The target is a PAS domain-containing protein from Sorangium cellulosum.

Target sequence: MGTKDRVEDWHDVLDNASLGVHLVDANGKILWANKLELELLGYTREEYINRHVADFHVDKDVIDQILCSLAGTSKLASYPARLRAKDGSMKHVLINSSVFKRDGQFVHSRCFTSFISETVYEQLKSEMLRGRRAG

Starting binder sequence: NKKKEVERFEKLYKLVIKALKKFKKKLKKNGKKIKDKKKSEIKKEVKELFKNIADDGVIENDEELVEFMIENYTDHLLFFYQ

The predicted pose of the binder on its target:
């Protein structure tokens, strides 16, 4: 506890929240990413921007389903996925996305990626694959 | 055109982050934690803080984006900092 330091807010909940953010265009290309996403995945901005988002997904069927869902419903909520980090490790995430359109035309999707533990990922993936509650 | 939309998104993103930082400082000052508040209360307070720092030029499409950002950060905070 010691000193109550306003500078301690540099490490505020946002810095510790592990929430990545990126934009994707109609062709699947990454337009922008926040610093945290780049740092957690280990890519430079130059290595990440203008690459197809599928290049960074471990599971092709998952990214195909994500893109299909965004094309159909324009939103995606709490969708578990695995991203490939530069060091070869896999990062487990939950993806929340929405599509922005201007005058009916796709402009970009906004993707919020929560970095989670493998245990949480496996639990959520299992729940998703079993569908809703039994019933 | 794409570059303009990305710059608009980044500007709004930075304002939302600033509002979230102000919200955290307010909680700490009042001796409260994220888990002491309901999701709806957090979203409302952060949105009000955002409106206090955003210029009057906020576009209608931007309001929907701001709401989406605030909701995602609120859900994330509640998930990780119960």
């Amino acid at each position: 506890m010691g000193t109550k330091d306003r500078v301690e807010d540099w490490h505020d909940v946002l810095d510790n929240a592990s929430l990545g953010v990126h934009l994707v265009d109609a062709n699947g290309k990454i337009l922008w990413a926040n610093k945290l996403e780049l740092e957690l995945l280990g890519y430079t901005r130059e290595e990440y921007i203008n690459r197809h988002v599928a290049d960074f997904h471990v599971d092709k069927d998952v990214i195909d389903q994500i893109l299909c869902s965004l094309a159909g419903t324009s939103k995606l909520a709490s969708y578990p996925a695995r991203l490939r980090a530069k060091d070869g490790s896999m990062k487990h995430v939950l993806i929340n996305s929405s599509v922005f359109k201007r005058d009916g035309q796709f402009v970009h999707s906004r993707c919020f990626t929560s970095f989670i533990s493998e245990t949480v990922y496996e639990q959520l993936k299992s729940e998703m694959l079993r569908g809703r509650r039994a019933g | 055109n794409k570059k303009k939309e990305v710059e608009r998104f980044e500007k709004l993103y930075k304002l939302v982050i600033k509002a979230l930082k102000k919200f955290k400082k307010k909680l700490k000052k009042n001796g409260k934690k994220i888990k002491d508040k309901k999701k709806s209360e957090i979203k409302k307070e952060v949105k009000e803080l955002f409106k206090n720092i955003a210029d009057d030029g906020v576009i209608e499409n931007d309001e929907e984006l701001v709401e989406f950002m605030i909701e995602n950060y609120t859900d994330h905070l509640l998930f990780f900092y119960q």

All structures and outcomes described here are computational predictions assessed at the binding interface, and none is a measurement.

## Trial 1: positions 2, 64 and 73

Three replacements are made in the starting binder, the first parent: Lys2 to Arg, Glu64 to Arg and Tyr73 to Trp. Lys2 and Glu64 form salt bridges with target Asp25 and Arg110, respectively, while Tyr73, in helix 3, lies against target Leu14, Leu19 and Phe112.

The variant is predicted to bind worse. Arg2 keeps its salt bridge, but Arg64 finds no partner and Trp73 loses Phe112. Placing a positive charge near Arg110 and loosening the aromatic packing may both contribute.

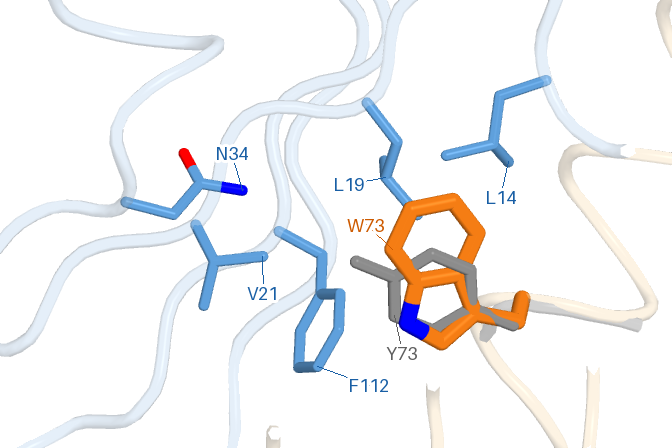
Tyr73 to Trp near target Leu14, Leu19 and Phe112, with the old side chain gray, the new one orange and target residues blue. In every panel, a dashed line is a polar contact in that particular model; the discussion ignores those that don't recur across predictions.

## Trial 2: positions 10, 73 and 80

The replacements are Glu10 to Asp, Tyr73 to Asp and Phe80 to Pro. Glu10 rests on target Trp32, Tyr73 on the hydrophobic patch around Leu19, and Phe80 on Ile116.

A large loss is predicted. The binder docks differently, with Asp73 paired to target Lys75 and the other two positions disengaged. Aspartate is probably ill suited to the nonpolar patch, and proline may distort helix 3.

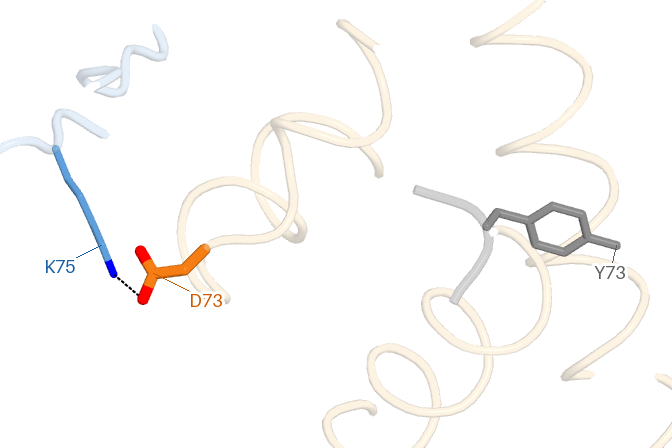
Tyr73 to Asp with target Lys75, the parent overlaid on the new pose.

## Trial 3: positions 24, 65 and 80

This trial combines Lys24 to Leu, Leu65 to Asn and Phe80 to Thr. The original side chains contact target Val13, Arg110 and Ile116, respectively.

Predicted binding is improved, and the variant becomes the parent. Leu24, in helix 1, covers both Val13 and Leu14, while Asn65 hydrogen-bonds to Arg110 and meets target Phe100. Thr80 gives up Ile116. The gain plausibly comes from matching leucine to a nonpolar surface and an amide to arginine, although neither replacement is tested alone.

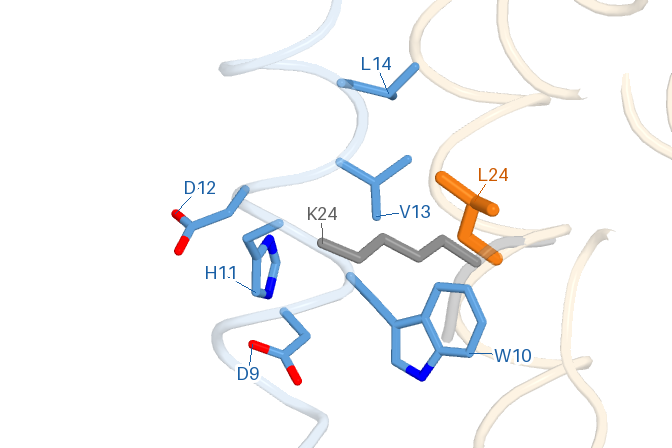
Lys24 to Leu beside target Trp10, Val13 and Leu14.

## Trial 4: positions 28, 61 and 73

Next come Lys28 to Met, Asn61 to Lys and Tyr73 to Lys. In the parent, Lys28 lies along target Val7 and Trp10, Asn61 grazes Phe100 and Arg102, and Tyr73 contacts Leu19 and Phe112.

The calculation strongly disfavors this combination. The binder moves, Met28 retains only Val7, Lys61 disengages and Lys73 retains only Leu19. All three substitutes for Tyr73 have now lost Phe112, suggesting that tyrosine fits this patch particularly well.

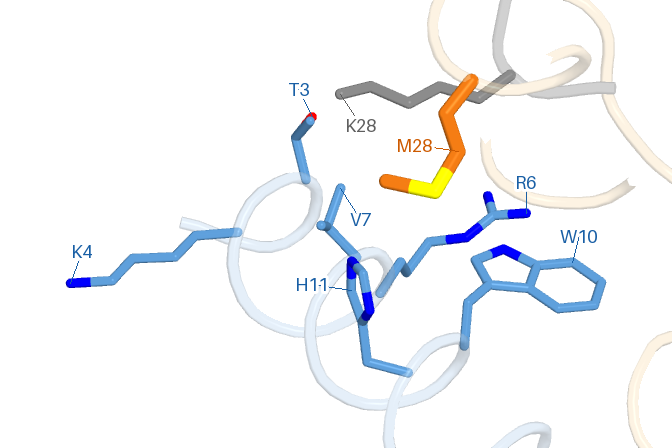
Lys28 to Met near target Val7 and Trp10.

## Trial 5: positions 6, 8, 9 and 68

The binder receives Val6 to Ile, Arg8 to Ile, Phe9 to Gly and Phe68 to Tyr. Val6 touches target Leu31 and Trp32, and Arg8 sits near the similarly charged Arg102. Phe9 nestles among target Val21, Leu23, Trp32, His108 and Arg110, while Phe68 covers Ser97, Ser98, Arg110 and Phe112.

This design is expected to be a much weaker binder. It cannot be placed reliably on the target, so its contacts are unknown. Gly9 is the likeliest cause, since it removes a well-surrounded ring and tends to destabilize helices.

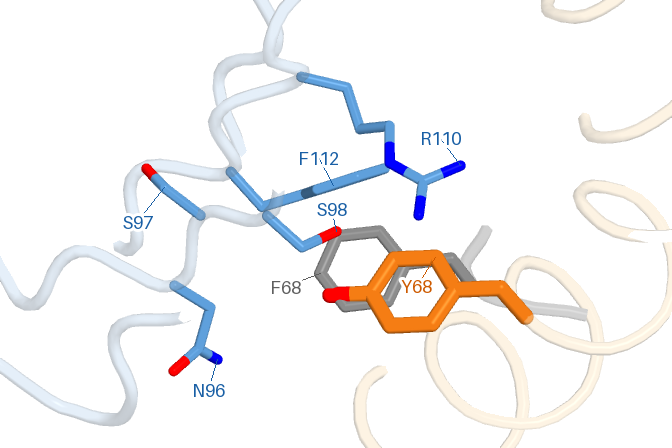
Phe68 to Tyr near target Ser97, Arg110 and Phe112, the variant overlaid on the parent's pose.

## Trial 6: positions 17, 21, 24 and 61

Here Ile17 to Ala, Lys21 to Phe and Leu24 to Val in helix 1 accompany Asn61 to Leu. The three helix 1 residues all approach target Leu14, Ile17 only lightly, and Leu24 also touches Val13. Asn61 skims target Phe100 and Arg102.

Predicted binding is reduced. In a displaced pose, Phe21 meets target Asp9 and the other new residues make no lasting contact. The shorter alanine and valine probably leave the nonpolar surface around Leu14 uncovered.

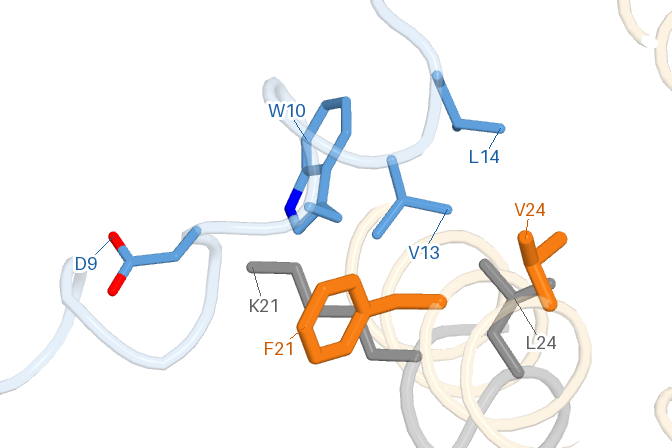
Lys21 to Phe and Leu24 to Val near target Asp9, Val13 and Leu14.

## Trial 7: positions 20, 27 and 28

Helix 1 takes Leu20 to Met, Leu27 to Met and Lys28 to Arg. Leu20 rests against target Leu14, Leu27 brushes Trp10, and Lys28 spans Val7 and Trp10.

The result is a predicted loss. Met20 only just reaches Leu14, Met27 falls out of contact, and Arg28 keeps Trp10 alone. Although each replacement is conservative, together they seem to thin the packing along this helix.

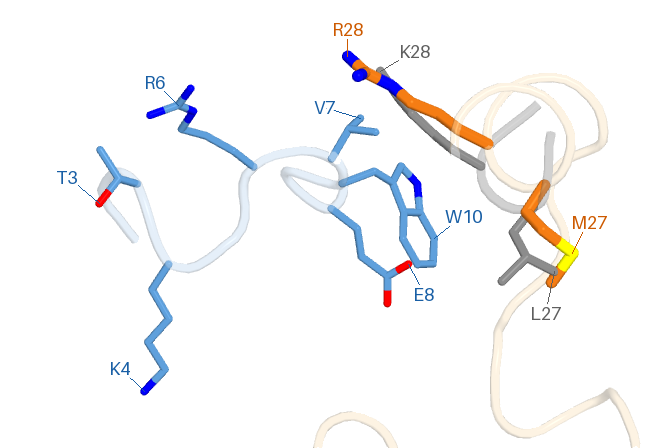
Lys28 to Arg and Leu27 to Met near target Val7 and Trp10.

## Trial 8: positions 10, 20, 59 and 62

The replacements are Glu10 to Met, Leu20 to Met, Ile59 to Val and Asp62 to Gly. Glu10 and Leu20 contact target Trp32 and Leu14, respectively, and Asp62 pairs with target Arg102. Ile59 lies in a loop without a regular partner.

The variant is predicted to bind far worse. Both methionines preserve the old contacts and Val59 remains unengaged, but the salt bridge disappears and binder His76 loses target Ala17. Gly62 may weaken helix 3, though the contacts do not fully explain so large a drop.

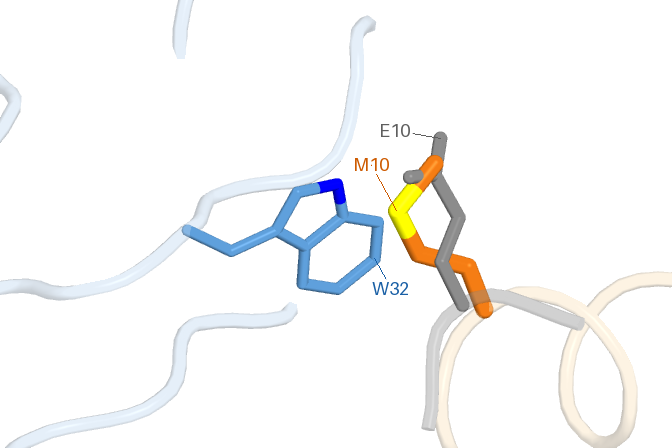
Glu10 to Met beside target Trp32.

## Trial 9: positions 10, 13 and 33

This variant carries Glu10 to Asp, Tyr13 to Met and Lys33 to Glu. Glu10 and Tyr13 both lie against target Trp32, and Tyr13 also hydrogen-bonds to Asn34. Lys33, in a loop, grazes target Trp10.

The calculation disfavors it. Asp10 stays on Trp32 and Glu33 loses its slight contact, while Met13 abandons both partners for target Phe112. Losing the tyrosine's ring and hydroxyl is the most plausible cost.

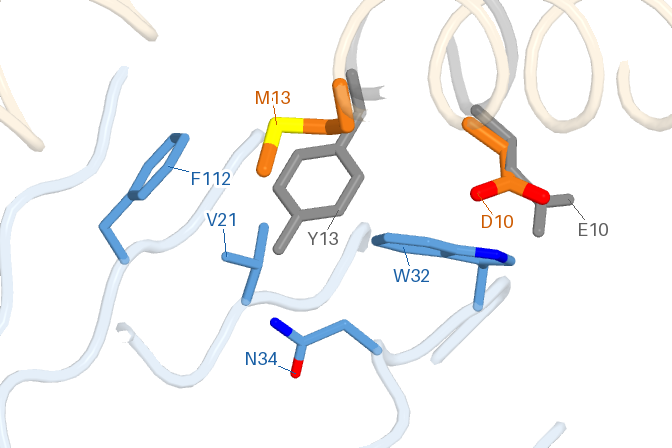
Tyr13 to Met and Glu10 to Asp near target Trp32, Asn34 and Phe112.

## Trial 10: positions 8, 10 and 62

Arg8 to Leu, Glu10 to Leu and Asp62 to Glu are made together. Target Arg102 lies near binder Arg8 and forms a salt bridge with Asp62, while Glu10 contacts target Trp32.

A weaker binder is expected. Leu8 removes the like-charge pairing, Leu10 still touches Trp32 and Glu62 preserves the salt bridge. Binder Lys28 loses target Val7, but the contacts offer no clear explanation.

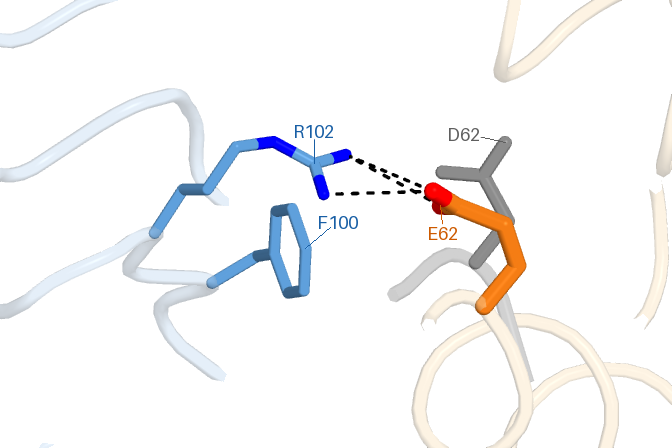
Asp62 to Glu near target Phe100 and Arg102.

## Trial 11: positions 6, 13 and 72

The replacements are Val6 to Trp, Tyr13 to Met and Asn72 to Met. Val6 fits against target Leu31 and Trp32, and Tyr13 engages Trp32 and Asn34. Asn72 hydrogen-bonds to target Asn96 and touches Phe112.

Predicted binding is sharply reduced. The binder slides, leaving Trp6 against target Leu23 and Leu31 and Met13 with only glancing contacts. Met72 reaches Leu19, Asn96 and Phe112 without a hydrogen bond. The bulky tryptophan may displace a helix that has also lost its tyrosine anchor.

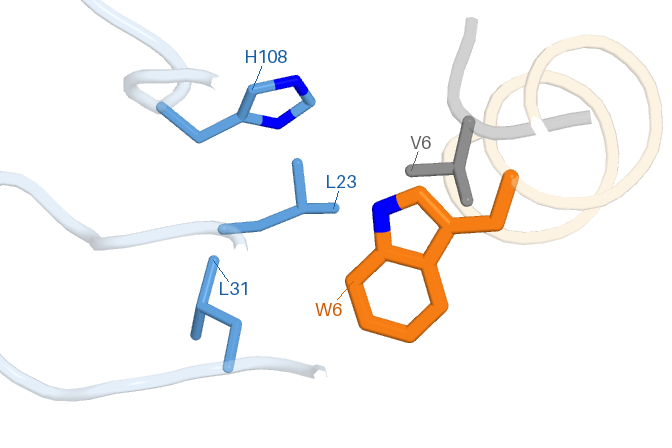
Val6 to Trp near target Leu23, Leu31 and His108, the parent overlaid on the new pose.

## Trial 12: positions 61, 64, 67 and 68

Helix 3 receives Asn61 to Glu, Glu64 to Asp, Glu67 to Asn and Phe68 to Tyr. Asn61 skims target Phe100 and Arg102, Glu64 touches Phe100 and pairs with Arg110, and Glu67 has no consistent partner. Phe68 covers target Ser97, Ser98, Arg110 and Phe112.

The variant is predicted to bind better and becomes the parent. Tyr68 keeps the ring's contacts and adds a hydrogen bond to the Ser97 backbone, while the other three positions behave as before. Elsewhere, binder Ile17 settles against target Leu14 and Asp62 loses its salt bridge. The new hydrogen bond is a plausible contributor, though it is not isolated, and Tyr68 now seems an unlikely cause of the loss in trial 5.

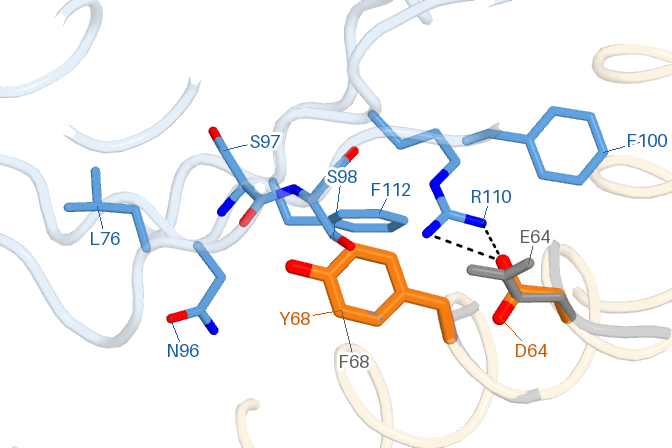
Phe68 to Tyr and Glu64 to Asp near target Ser97, Phe100, Arg110 and Phe112.

## Trial 13: positions 2, 13, 69 and 76

This trial combines Lys2 to Arg, Tyr13 to Phe, Met69 to Glu and His76 to Arg. Lys2 pairs with target Asp25, Tyr13 engages Trp32 and Asn34, and Met69 touches Phe112. His76 lies against target Ala17, Ser18 and Leu19 and hydrogen-bonds to Ser114.

The predicted loss is large. Arg2 keeps its salt bridge, but the binder is repositioned, with Phe13 on target Val21, Glu69 paired to Arg110, and Arg76 touching Leu19 and hydrogen-bonding to Asn96. These new interactions apparently cannot make up for the lost packing and the original hydrogen bonds.

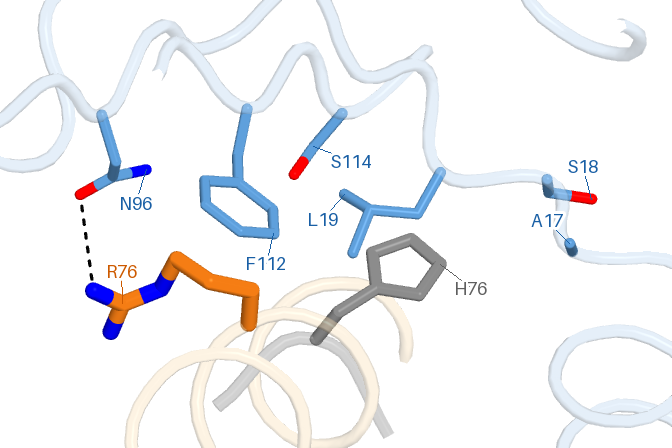
His76 to Arg near target Leu19, Asn96 and Ser114.

## Trial 14: positions 2, 33 and 81

The replacements are Lys2 to Ile, Lys33 to Glu and Tyr81 to Phe. The parent's residues contact target Asp25, Trp10 and Val13, respectively.

Predicted binding is essentially unchanged, and the parent is retained. Ile2 trades the salt bridge for target Leu31 and Val107, Glu33 disengages, and Phe81 stays on Val13. Nonpolar contact may compensate at position 2, and the hydroxyl at position 81 appears dispensable.

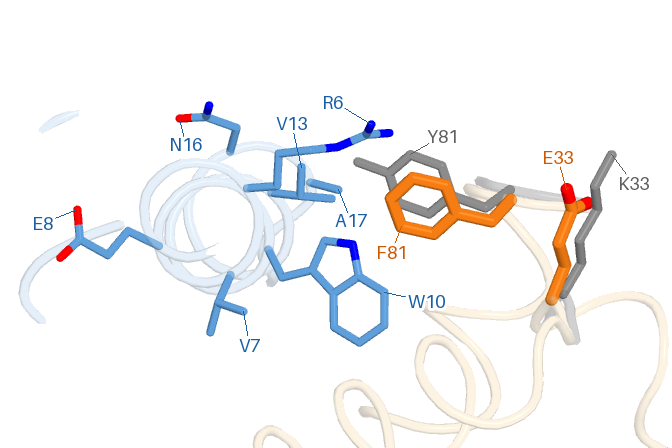
Tyr81 to Phe and Lys33 to Glu near target Trp10 and Val13.

## Trial 15: positions 10, 28, 32 and 72

The binder takes Glu10 to Trp, Lys28 to Val, Lys32 to Phe and Asn72 to Ile. Glu10 now hydrogen-bonds to target Trp32. Lys28 rests on target Trp10, which Lys32 brushes, and Asn72 engages target Asn96 and Phe112.

The calculation strongly disfavors this variant. Positions 10 and 72 keep their neighbors but lose their hydrogen bonds, Val28 stays on target Trp10, and Phe32 finds no partner. The binder also moves, separating its Phe9 from target His108. The added bulk may fit poorly, but no single cause stands out.

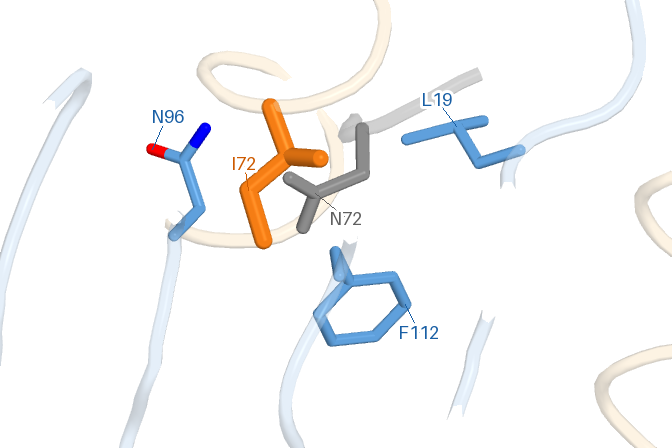
Asn72 to Ile near target Leu19, Asn96 and Phe112.

## Trial 16: positions 10, 33 and 35

Next are Glu10 to Asp, Lys33 to Glu and Lys35 to Arg. Glu10 hydrogen-bonds to target Trp32, Lys33 touches target Trp10, and Lys35 has no regular contact.

The calculation shows no clear preference, so the parent stays. Asp10 preserves the hydrogen bond, while neither loop residue engages the target. Because Asp10 and Glu33 are tolerated here, the loss in trial 9 probably arose from Tyr13 to Met, although the parents differ.

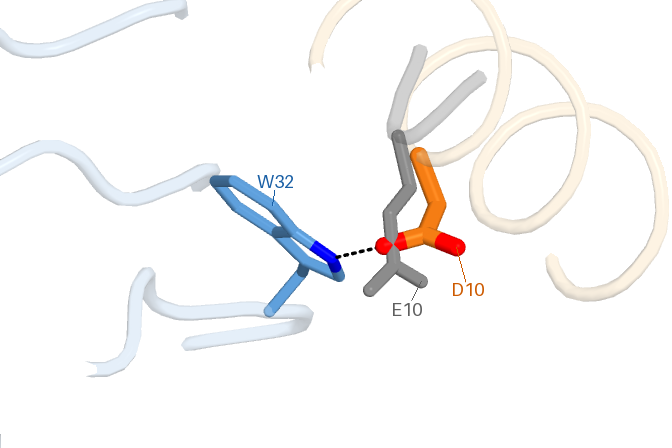
Glu10 to Asp beside target Trp32.

## Trial 17: positions 72, 79 and 81

The replacements are Asn72 to Asp, Phe79 to Asn and Tyr81 to His. Asn72 engages target Asn96 and Phe112, Phe79 grazes Ile116, and Tyr81 covers Val13.

A much weaker binder is expected. Asp72 keeps only Phe112, Asn79 and His81 make no lasting contact, and binder Tyr68 loses its hydrogen bond to target Ser97. A charge beside Phe112 and reduced hydrophobicity at the binder's C-terminus are both plausible costs.

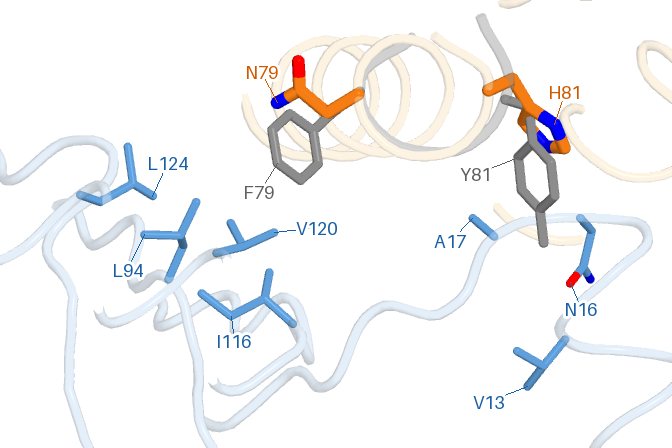
Tyr81 to His and Phe79 to Asn near target Val13 and Ile116.

## Trial 18: positions 3, 69, 72 and 81

This variant carries Lys3 to Glu, Met69 to Ile, Asn72 to Gln and Tyr81 to Phe. Lys3 has no consistent partner, Met69 and Asn72 touch target Phe112, and Tyr81 touches Val13. Asn72 also hydrogen-bonds to target Asn96.

It is predicted to bind about as well as the parent, which is kept. Glu3 remains unengaged and the other three retain their packing, although Gln72 lacks the hydrogen bond. That bond therefore seems nonessential, and its absence alone is unlikely to explain the earlier losses involving position 72.

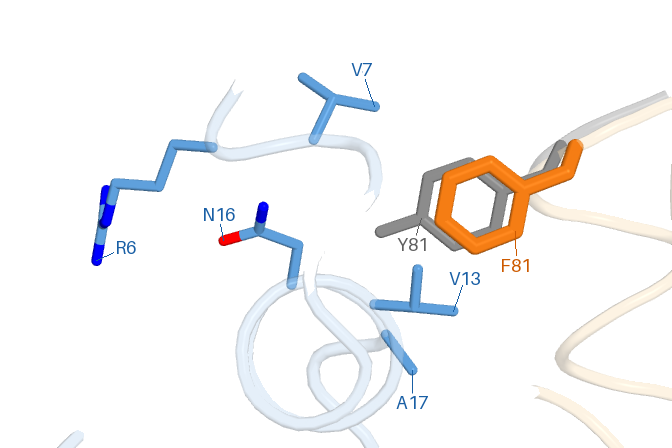
Tyr81 to Phe near target Val13, Asn16 and Ala17.

## Trial 19: positions 2, 17, 28 and 79

The replacements are Lys2 to Thr, Ile17 to Met, Lys28 to Leu and Phe79 to Met. The first three contact target Asp25, Leu14 and Trp10, respectively, and Phe79 skims Ile116.

Neither a gain nor a loss is predicted, and the parent stands. Thr2 meets target Leu31, Met17 leaves Leu14, Leu28 touches Asp9 and Trp10, and Met79 brushes Ser114 and Ile116. These positions seem tolerant, though small effects may cancel.

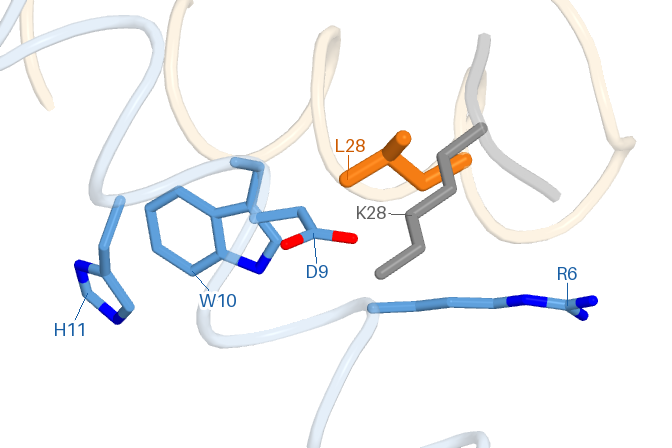
Lys28 to Leu near target Asp9 and Trp10.

## The resulting design

The best design is that of trial 12, which is predicted to bind far better than the starting binder, with a confidently modelled interface. It carries Leu24, Asn65 and Thr80 from trial 3, together with Glu61, Asp64, Asn67 and Tyr68.

Final binder sequence: NKKKEVERFEKLYKLVIKALKKFLKKLKKNGKKIKDKKKSEIKKEVKELFKNIADDGVIEEDEDNVNYMIENYTDHLLFTYQ

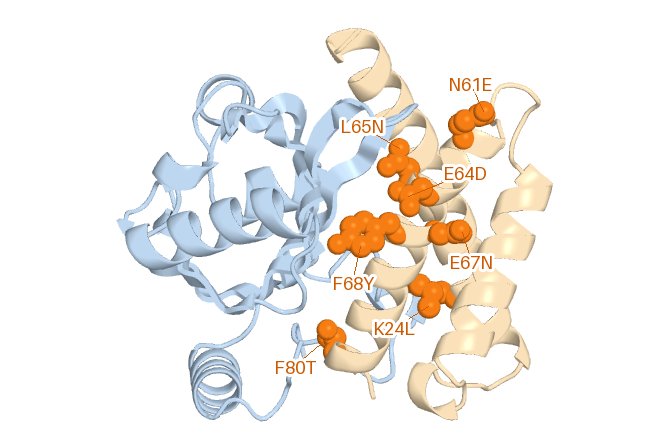
The final complex, with the target pale blue, the binder pale orange and side chains that differ from the start as orange spheres.

Because replacements are always tested in groups, the preferences of individual positions remain inferences. In helix 1, the predictions favor a compact Val6 and an aromatic Phe9 against the target strands around Leu23 and Trp32. They also favor Tyr13, which can hydrogen-bond to target Asn34, an acidic residue at position 10 beside target Trp32, and leucines at 20 and 24 over the target's Trp10, Val13 and Leu14.

In helix 3, the predictions favor an acid at 64 and an amide at 65 facing target Arg110, with Tyr68 reaching the target's Ser97 backbone. Around target Phe112, they favor a nonpolar residue at 69, a neutral amide at 72 and tyrosine at 73. His76 suits target Ala17 and Ser114, and tyrosine or phenylalanine at 81 suits target Val13. Binder positions 2, 3, 33 and 35 appear more permissive.

The calculations disfavor designs that remove the rings of binder Phe9, Tyr13 or Tyr73, put charges against the patch around target Phe112, place tryptophan at binder positions 6 or 10, or introduce glycine or proline into the binding helices.